# Mutational analysis of a minibinder against a putative pterin-4-alpha-carbinolamine dehydratase

Target sequence: MSDTLSDEEIDRQLPDGWEQDGEEIVRTFEFDSYLPGVGFASGVAGLAEAAWHHPEITITWGEVEVRLTTHDAGGITEKDIDLAARCNEIYE

Starting binder sequence: RIDPNITPEQIVEKALSLVYDDVMKMSDEEGFAIALIVVMGRAYVKLGNLTEKRIKELYDLARKRFKEAKAEYRKEQNQ

All structures and binding effects described here are predicted by computation rather than measured.

## 1. Arg42→Phe/Val45→Leu

In the binder's second helix, Arg42 hydrogen-bonds to the backbone of target Glu89 and Ile90, while Val45 rests against target Phe40 and Tyr91. Arg42→Phe/Val45→Leu is expected to weaken binding greatly. No reliable pose emerges. Phenylalanine cannot donate those hydrogen bonds and leucine needs more room, but this mutant cannot separate the two effects.

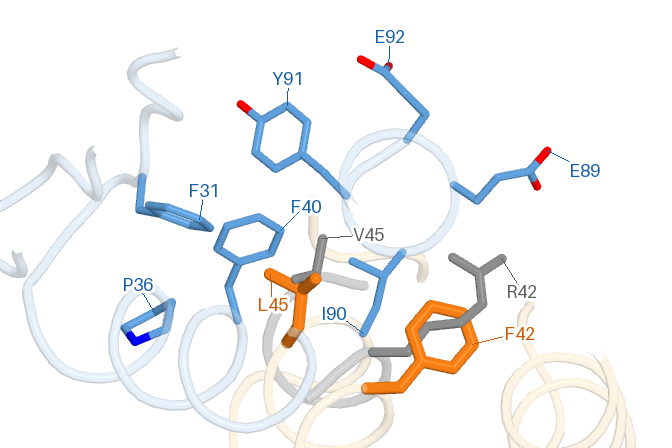
Arg42→Phe/Val45→Leu near target Phe40, Glu89, Ile90 and Tyr91, with old side chains gray, new ones orange and target residues blue. Only one of the repeated predictions is pictured each time, with dashes for its possible hydrogen bonds; only those that persist from model to model count as bonds in the text.

## 2. Ile34→Arg

Binder Ile34, also in the second helix, lies against target Gly46, Glu49 and Ala50. Basically, Ile34→Arg pushes predicted binding sharply downward. The complex cannot be modelled with confidence. Although Glu49 offers an opposite charge, the flat glycine–alanine surface probably needs a compact, nonpolar partner.

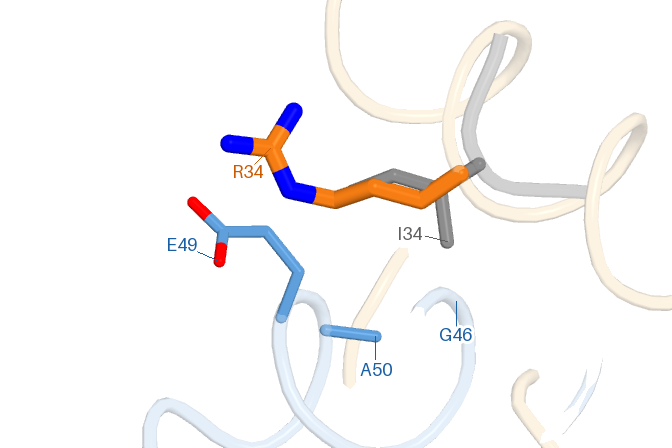
Ile34→Arg beside target Gly46, Glu49 and Ala50.

## 3. Arg1→Asn/Ile34→Leu/Tyr44→Arg

The binder's N-terminal Arg1 packs against target Tyr91, hydrogen-bonds to it backbone to backbone, and forms a salt bridge with Glu92. Ile34 covers the Gly46 patch, and binder Tyr44 meets target Leu35, Pro36 and Gly39. Introducing Arg1→Asn/Ile34→Leu/Tyr44→Arg greatly decreases the predicted affinity. No dependable pose remains. Putting a charge on Tyr44's nonpolar site is one plausible cause, though any of the mutations could contribute.

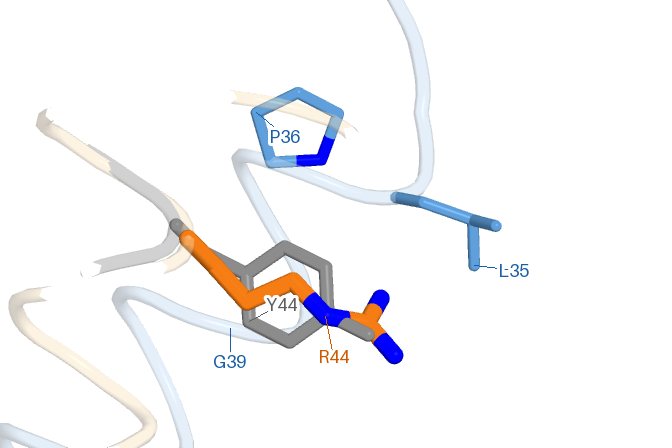
Tyr44→Arg beside target Leu35, Pro36 and Gly39.

## 4. Lys14→Arg/Ile34→Val

Lys14, in the binder's first helix, forms a salt bridge with target Glu89, and Ile34 contacts target Gly46, Glu49 and Ala50. Lys14→Arg/Ile34→Val is expected to weaken binding. Both replacements keep these partners, but binder Leu18 leaves target Leu47, and binder Arg42 trades its backbone hydrogen bonds for packing on target Ile90. Even conservative mutations appear able to shift distant contacts.

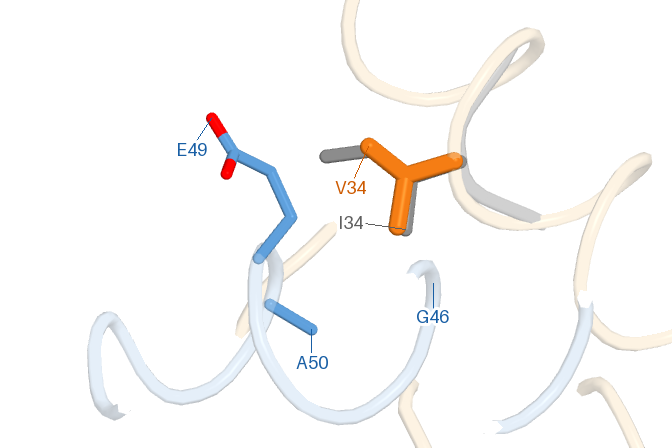
Ile34→Val beside target Gly46, Glu49 and Ala50.

## 5. Val38→Glu/Arg42→Glu/Asn49→Ser

Binder Val38 sits against target Gly46 and Leu47, Arg42 bonds to the target backbone, and the binder's loop residue Asn49 grazes target Leu35 and Pro36. Basically, Val38→Glu/Arg42→Glu/Asn49→Ser pushes predicted binding far downward. The binder finds no convincing placement. Glu38 would probably bury a charge, and Glu42 would face the acidic target Glu89 and Glu92, although neither is tested alone.

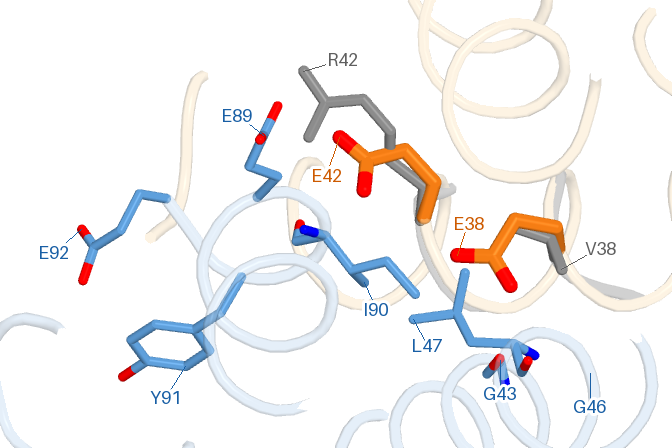
Val38→Glu/Arg42→Glu laid onto the baseline pose, near target Gly46, Leu47, Glu89, Ile90 and Glu92.

## 6. Val45→Leu

Binder Val45 nestles against the rings of target Phe40 and Tyr91. Introducing Val45→Leu alone sharply decreases the predicted affinity. Again there is no trustworthy pose, so this mutation would suffice to explain mutant 1. Since both residues are hydrophobic, the site probably selects for valine's size and shape.

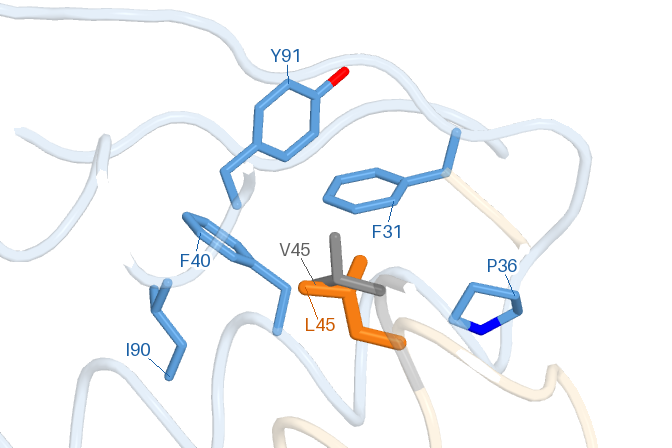
Val45→Leu among target Phe31, Pro36, Phe40, Ile90 and Tyr91.

## 7. Ser27→Asp/Glu30→Arg/Arg42→Tyr

Binder Ser27, in a loop, and Glu30, in the second helix, have no lasting target contacts, whereas Arg42 bonds to the backbone of target Glu89 and Ile90. Ser27→Asp/Glu30→Arg/Arg42→Tyr is expected to improve binding, and this mutant becomes the baseline.

Arg30 forms a salt bridge with target Glu49, Tyr42 packs on target Ile90, and Asp27 makes no steady contact. Binder Lys14 adds packing on target Glu89, while Arg1 and Ile37 lose theirs on target Tyr91 and Ser42, respectively. Charge complementarity and aromatic packing may both help, but their shares are unresolved.

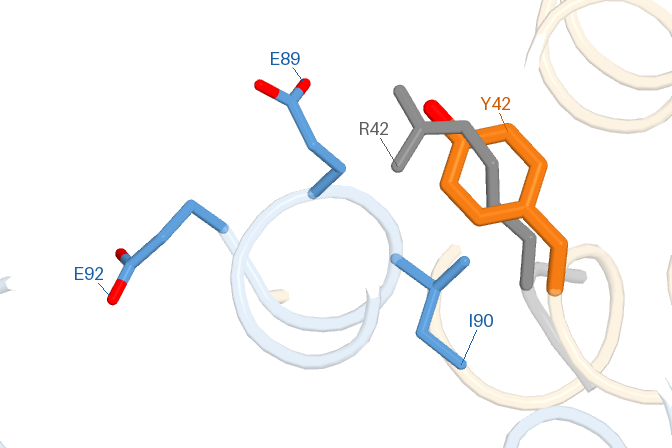
Arg42→Tyr beside target Glu89, Ile90 and Glu92.

## 8. Leu18→Asn

In the binder's first helix, Leu18 packs on target Leu47 and Glu89, and its backbone hydrogen-bonds to Arg86. Basically, Leu18→Asn pushes predicted binding steeply downward. Asn18 still touches Leu47 and adds hydrogen bonds to Arg86 and Glu89, but the Lys14 salt bridge disappears and binder Val19 leaves Leu47. The new polar bonds apparently cannot repay the loss of hydrophobic packing.

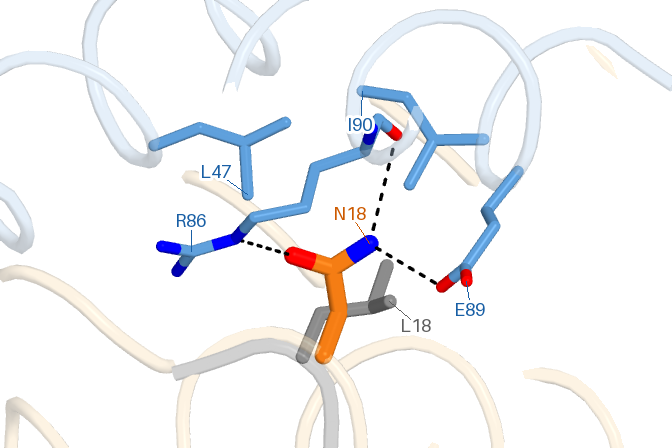
Leu18→Asn among target Leu47, Arg86, Glu89 and Ile90.

## 9. Lys14→Arg

Binder Lys14 now both packs against target Glu89 and pairs with its charge. Introducing Lys14→Arg decreases the predicted affinity. Arg14 holds no stable contact, although binder Arg1 and Val45 gain packing on target Tyr91 and Ile90, respectively. Arginine can reach Glu89, as in mutant 4, but lysine seems the better fit.

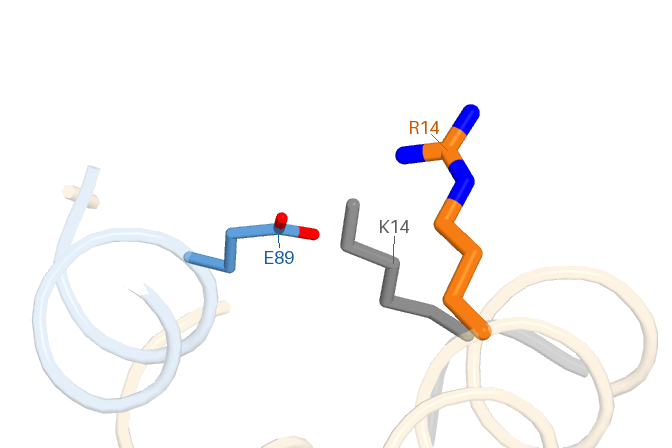
Lys14→Arg near target Glu89.

## 10. Arg30→Tyr/Lys46→Ser

Binder Arg30 pairs with target Glu49, and binder Lys46, late in the second helix, hydrogen-bonds to the backbone of target Glu92. Arg30→Tyr/Lys46→Ser is expected to weaken binding. Tyr30 packs on and hydrogen-bonds to Glu49, Ser46 loses touch with the target, and Lys14 gains a bond to the Glu89 backbone. Removing positive charges near target glutamates is a likely cost.

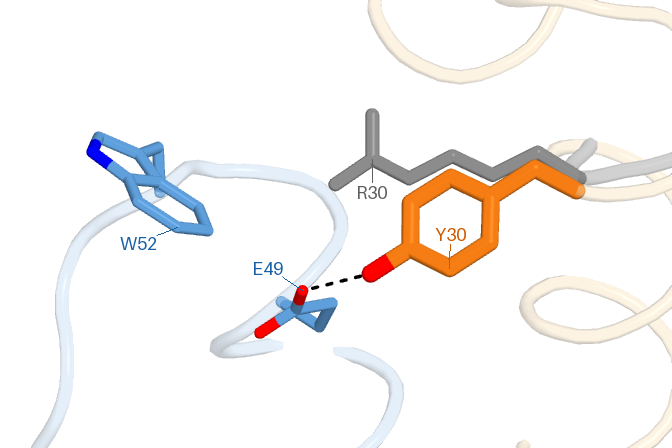
Arg30→Tyr near target Glu49 and Trp52.

## 11. Ile34→Tyr

Binder Ile34 spans target Gly46, Glu49 and Ala50. Basically, Ile34→Tyr pushes predicted binding far downward. Tyr34 keeps Glu49 and Ala50 but misses Gly46. Binder Leu18 loses target Leu47, Val19 loses Ala50, and the Arg30 salt bridge breaks. New packing by binder Asp22, Ile37 and Val45 does not compensate, suggesting that the bulky ring changes how the helices sit.

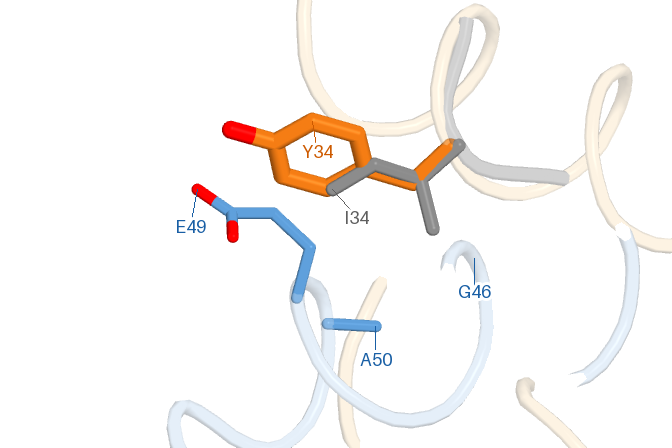
Ile34→Tyr beside target Gly46, Glu49 and Ala50.

## 12. Val38→Ser/Tyr44→His/Val45→Tyr

Binder Val38 contacts target Gly46 and Leu47, Tyr44 contacts Leu35 and Gly39, and Val45 contacts Phe40 and Tyr91. Introducing Val38→Ser/Tyr44→His/Val45→Tyr greatly decreases the predicted affinity. No credible complex results. Tyrosine probably crowds a site that does not accommodate leucine, and the other mutations may add to the loss by reducing nonpolar surface.

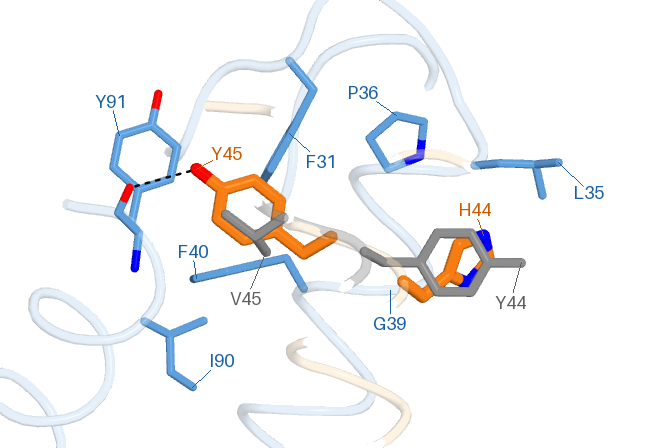
Tyr44→His/Val45→Tyr near target Leu35, Gly39, Phe40 and Tyr91.

## 13. Ile37→Thr

Ile37, in the binder's second helix, only brushes target Ser42, Gly43 and Gly46. Ile37→Thr is expected to improve binding, and it joins the baseline. Thr37 brushes the same residues, so the contacts do not explain the gain. A smaller, more polar side chain may suit this margin.

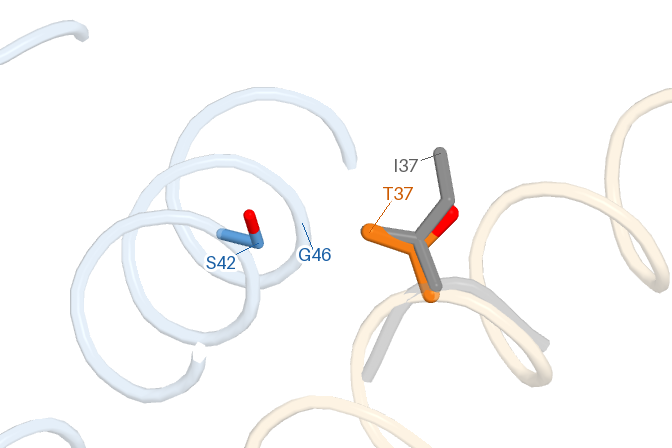
Ile37→Thr beside target Ser42 and Gly46.

## 14. Ile34→Tyr/Gly48→Trp

Binder Ile34 covers target Gly46, Glu49 and Ala50, while Gly48, in a binder loop, lightly touches target Pro36. Basically, Ile34→Tyr/Gly48→Trp pushes predicted binding strongly downward. Trp48 finds no steady partner, Tyr34 again misses Gly46, and binder Leu18, Val19 and Met26 lose packing. The resemblance to mutant 11 points to Tyr34 as a sufficient cause.

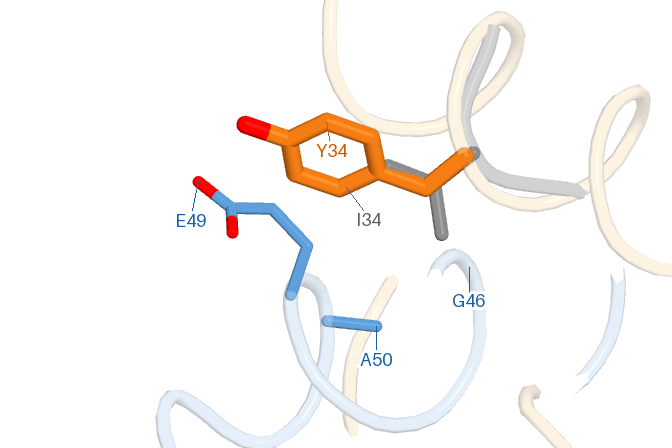
Ile34→Tyr against target Gly46, Glu49 and Ala50.

## 15. Ala33→Ser/Asn49→Tyr

Neither Ala33, in the binder's second helix, nor its loop residue Asn49 holds a target contact in this baseline. Introducing Ala33→Ser/Asn49→Tyr increases the predicted affinity, and both mutations are carried forward. Neither replacement engages the target steadily, leaving the gain unexplained by contacts. An effect on the binder's own conformation is possible.

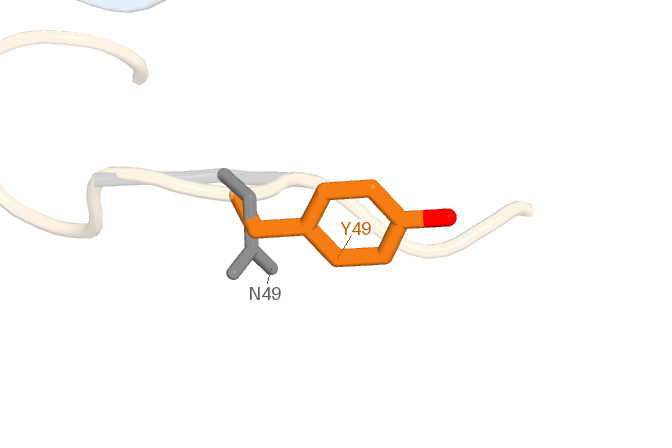
Asn49→Tyr, with no target residue close enough to draw.

## 16. Arg1→Val/Arg30→Lys

Binder Arg1 shares a backbone hydrogen bond with target Tyr91 and packs on Glu92, while Arg30 pairs with target Glu49. Arg1→Val/Arg30→Lys is expected to weaken binding. Val1 keeps the backbone bond but loses Glu92, and Lys30 does not sustain the salt bridge. Arginine's reach may matter at either position.

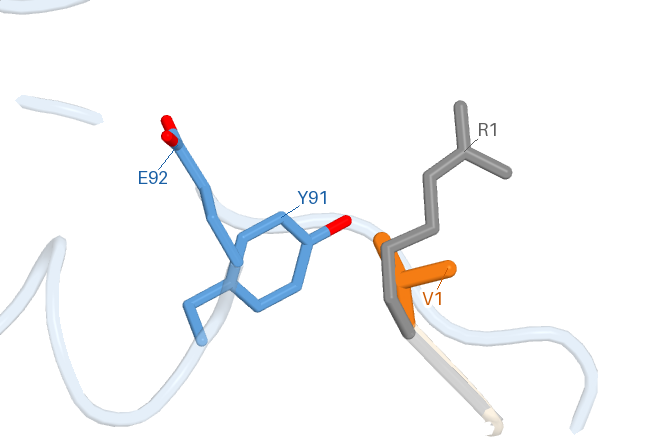
Arg1→Val beside target Tyr91 and Glu92.

## 17. Lys25→Pro

Lys25, at the end of the binder's first helix, has no persistent target contact. Basically, Lys25→Pro leaves predicted binding about where it is, and the baseline is retained. Pro25 likewise makes no steady contact. Proline often disrupts helices, but may be tolerated at this helix end.

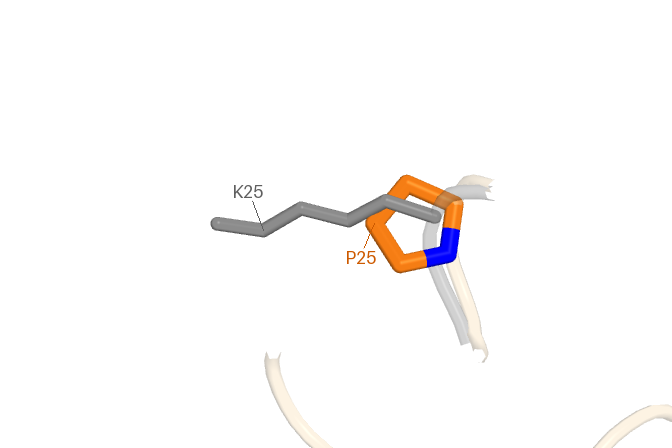
Lys25→Pro, with no target residue near enough to be shown.

## The final design and the target's preferences

The best design is mutant 15, which carries Ser27→Asp/Glu30→Arg/Ala33→Ser/Ile37→Thr/Arg42→Tyr/Asn49→Tyr. It has a confidently modelled interface and is predicted to bind far better than the starting design.

Final binder sequence: RIDPNITPEQIVEKALSLVYDDVMKMDDERGFSIALTVVMGYAYVKLGYLTEKRIKELYDLARKRFKEAKAEYRKEQNQ

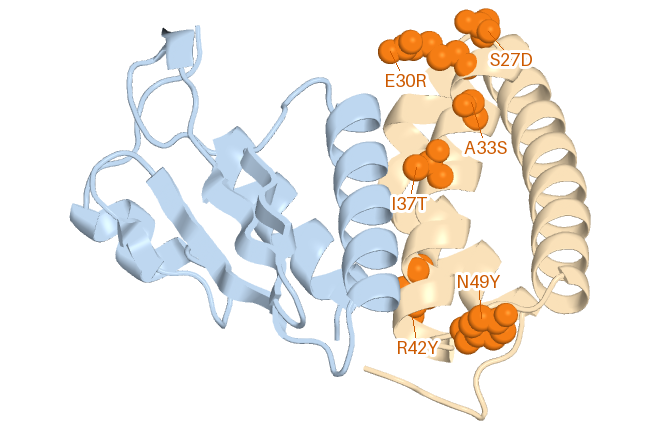
The final complex, with the target pale blue, the binder pale orange and side chains that differ from the start as orange spheres.

The predictions favor a closely fitted nonpolar core. Binder Leu18, Val19, Met26, Ile34 and Val38 cover the target surface around Gly46, Leu47 and Ala50, while Val45 fits against Phe40 and Tyr91. The evidence from single mutations is strongest for leucine at 18, isoleucine at 34 and valine at 45. Binder Tyr42 on target Ile90 and Tyr44 on Leu35 and Gly39 extend the core, though neither is tested in isolation. At the margin, threonine is preferred to isoleucine at binder position 37.

Around this core, the models favor complementary charges, with binder Lys14 at target Glu89, Arg30 at Glu49 and Asp22 at Arg86. Binder Arg1 and Lys46 hold the target's C-terminal backbone. The predictions argue against enlarging positions 34 and 45, placing polar or charged groups in the core, and assuming that lysine and arginine are interchangeable.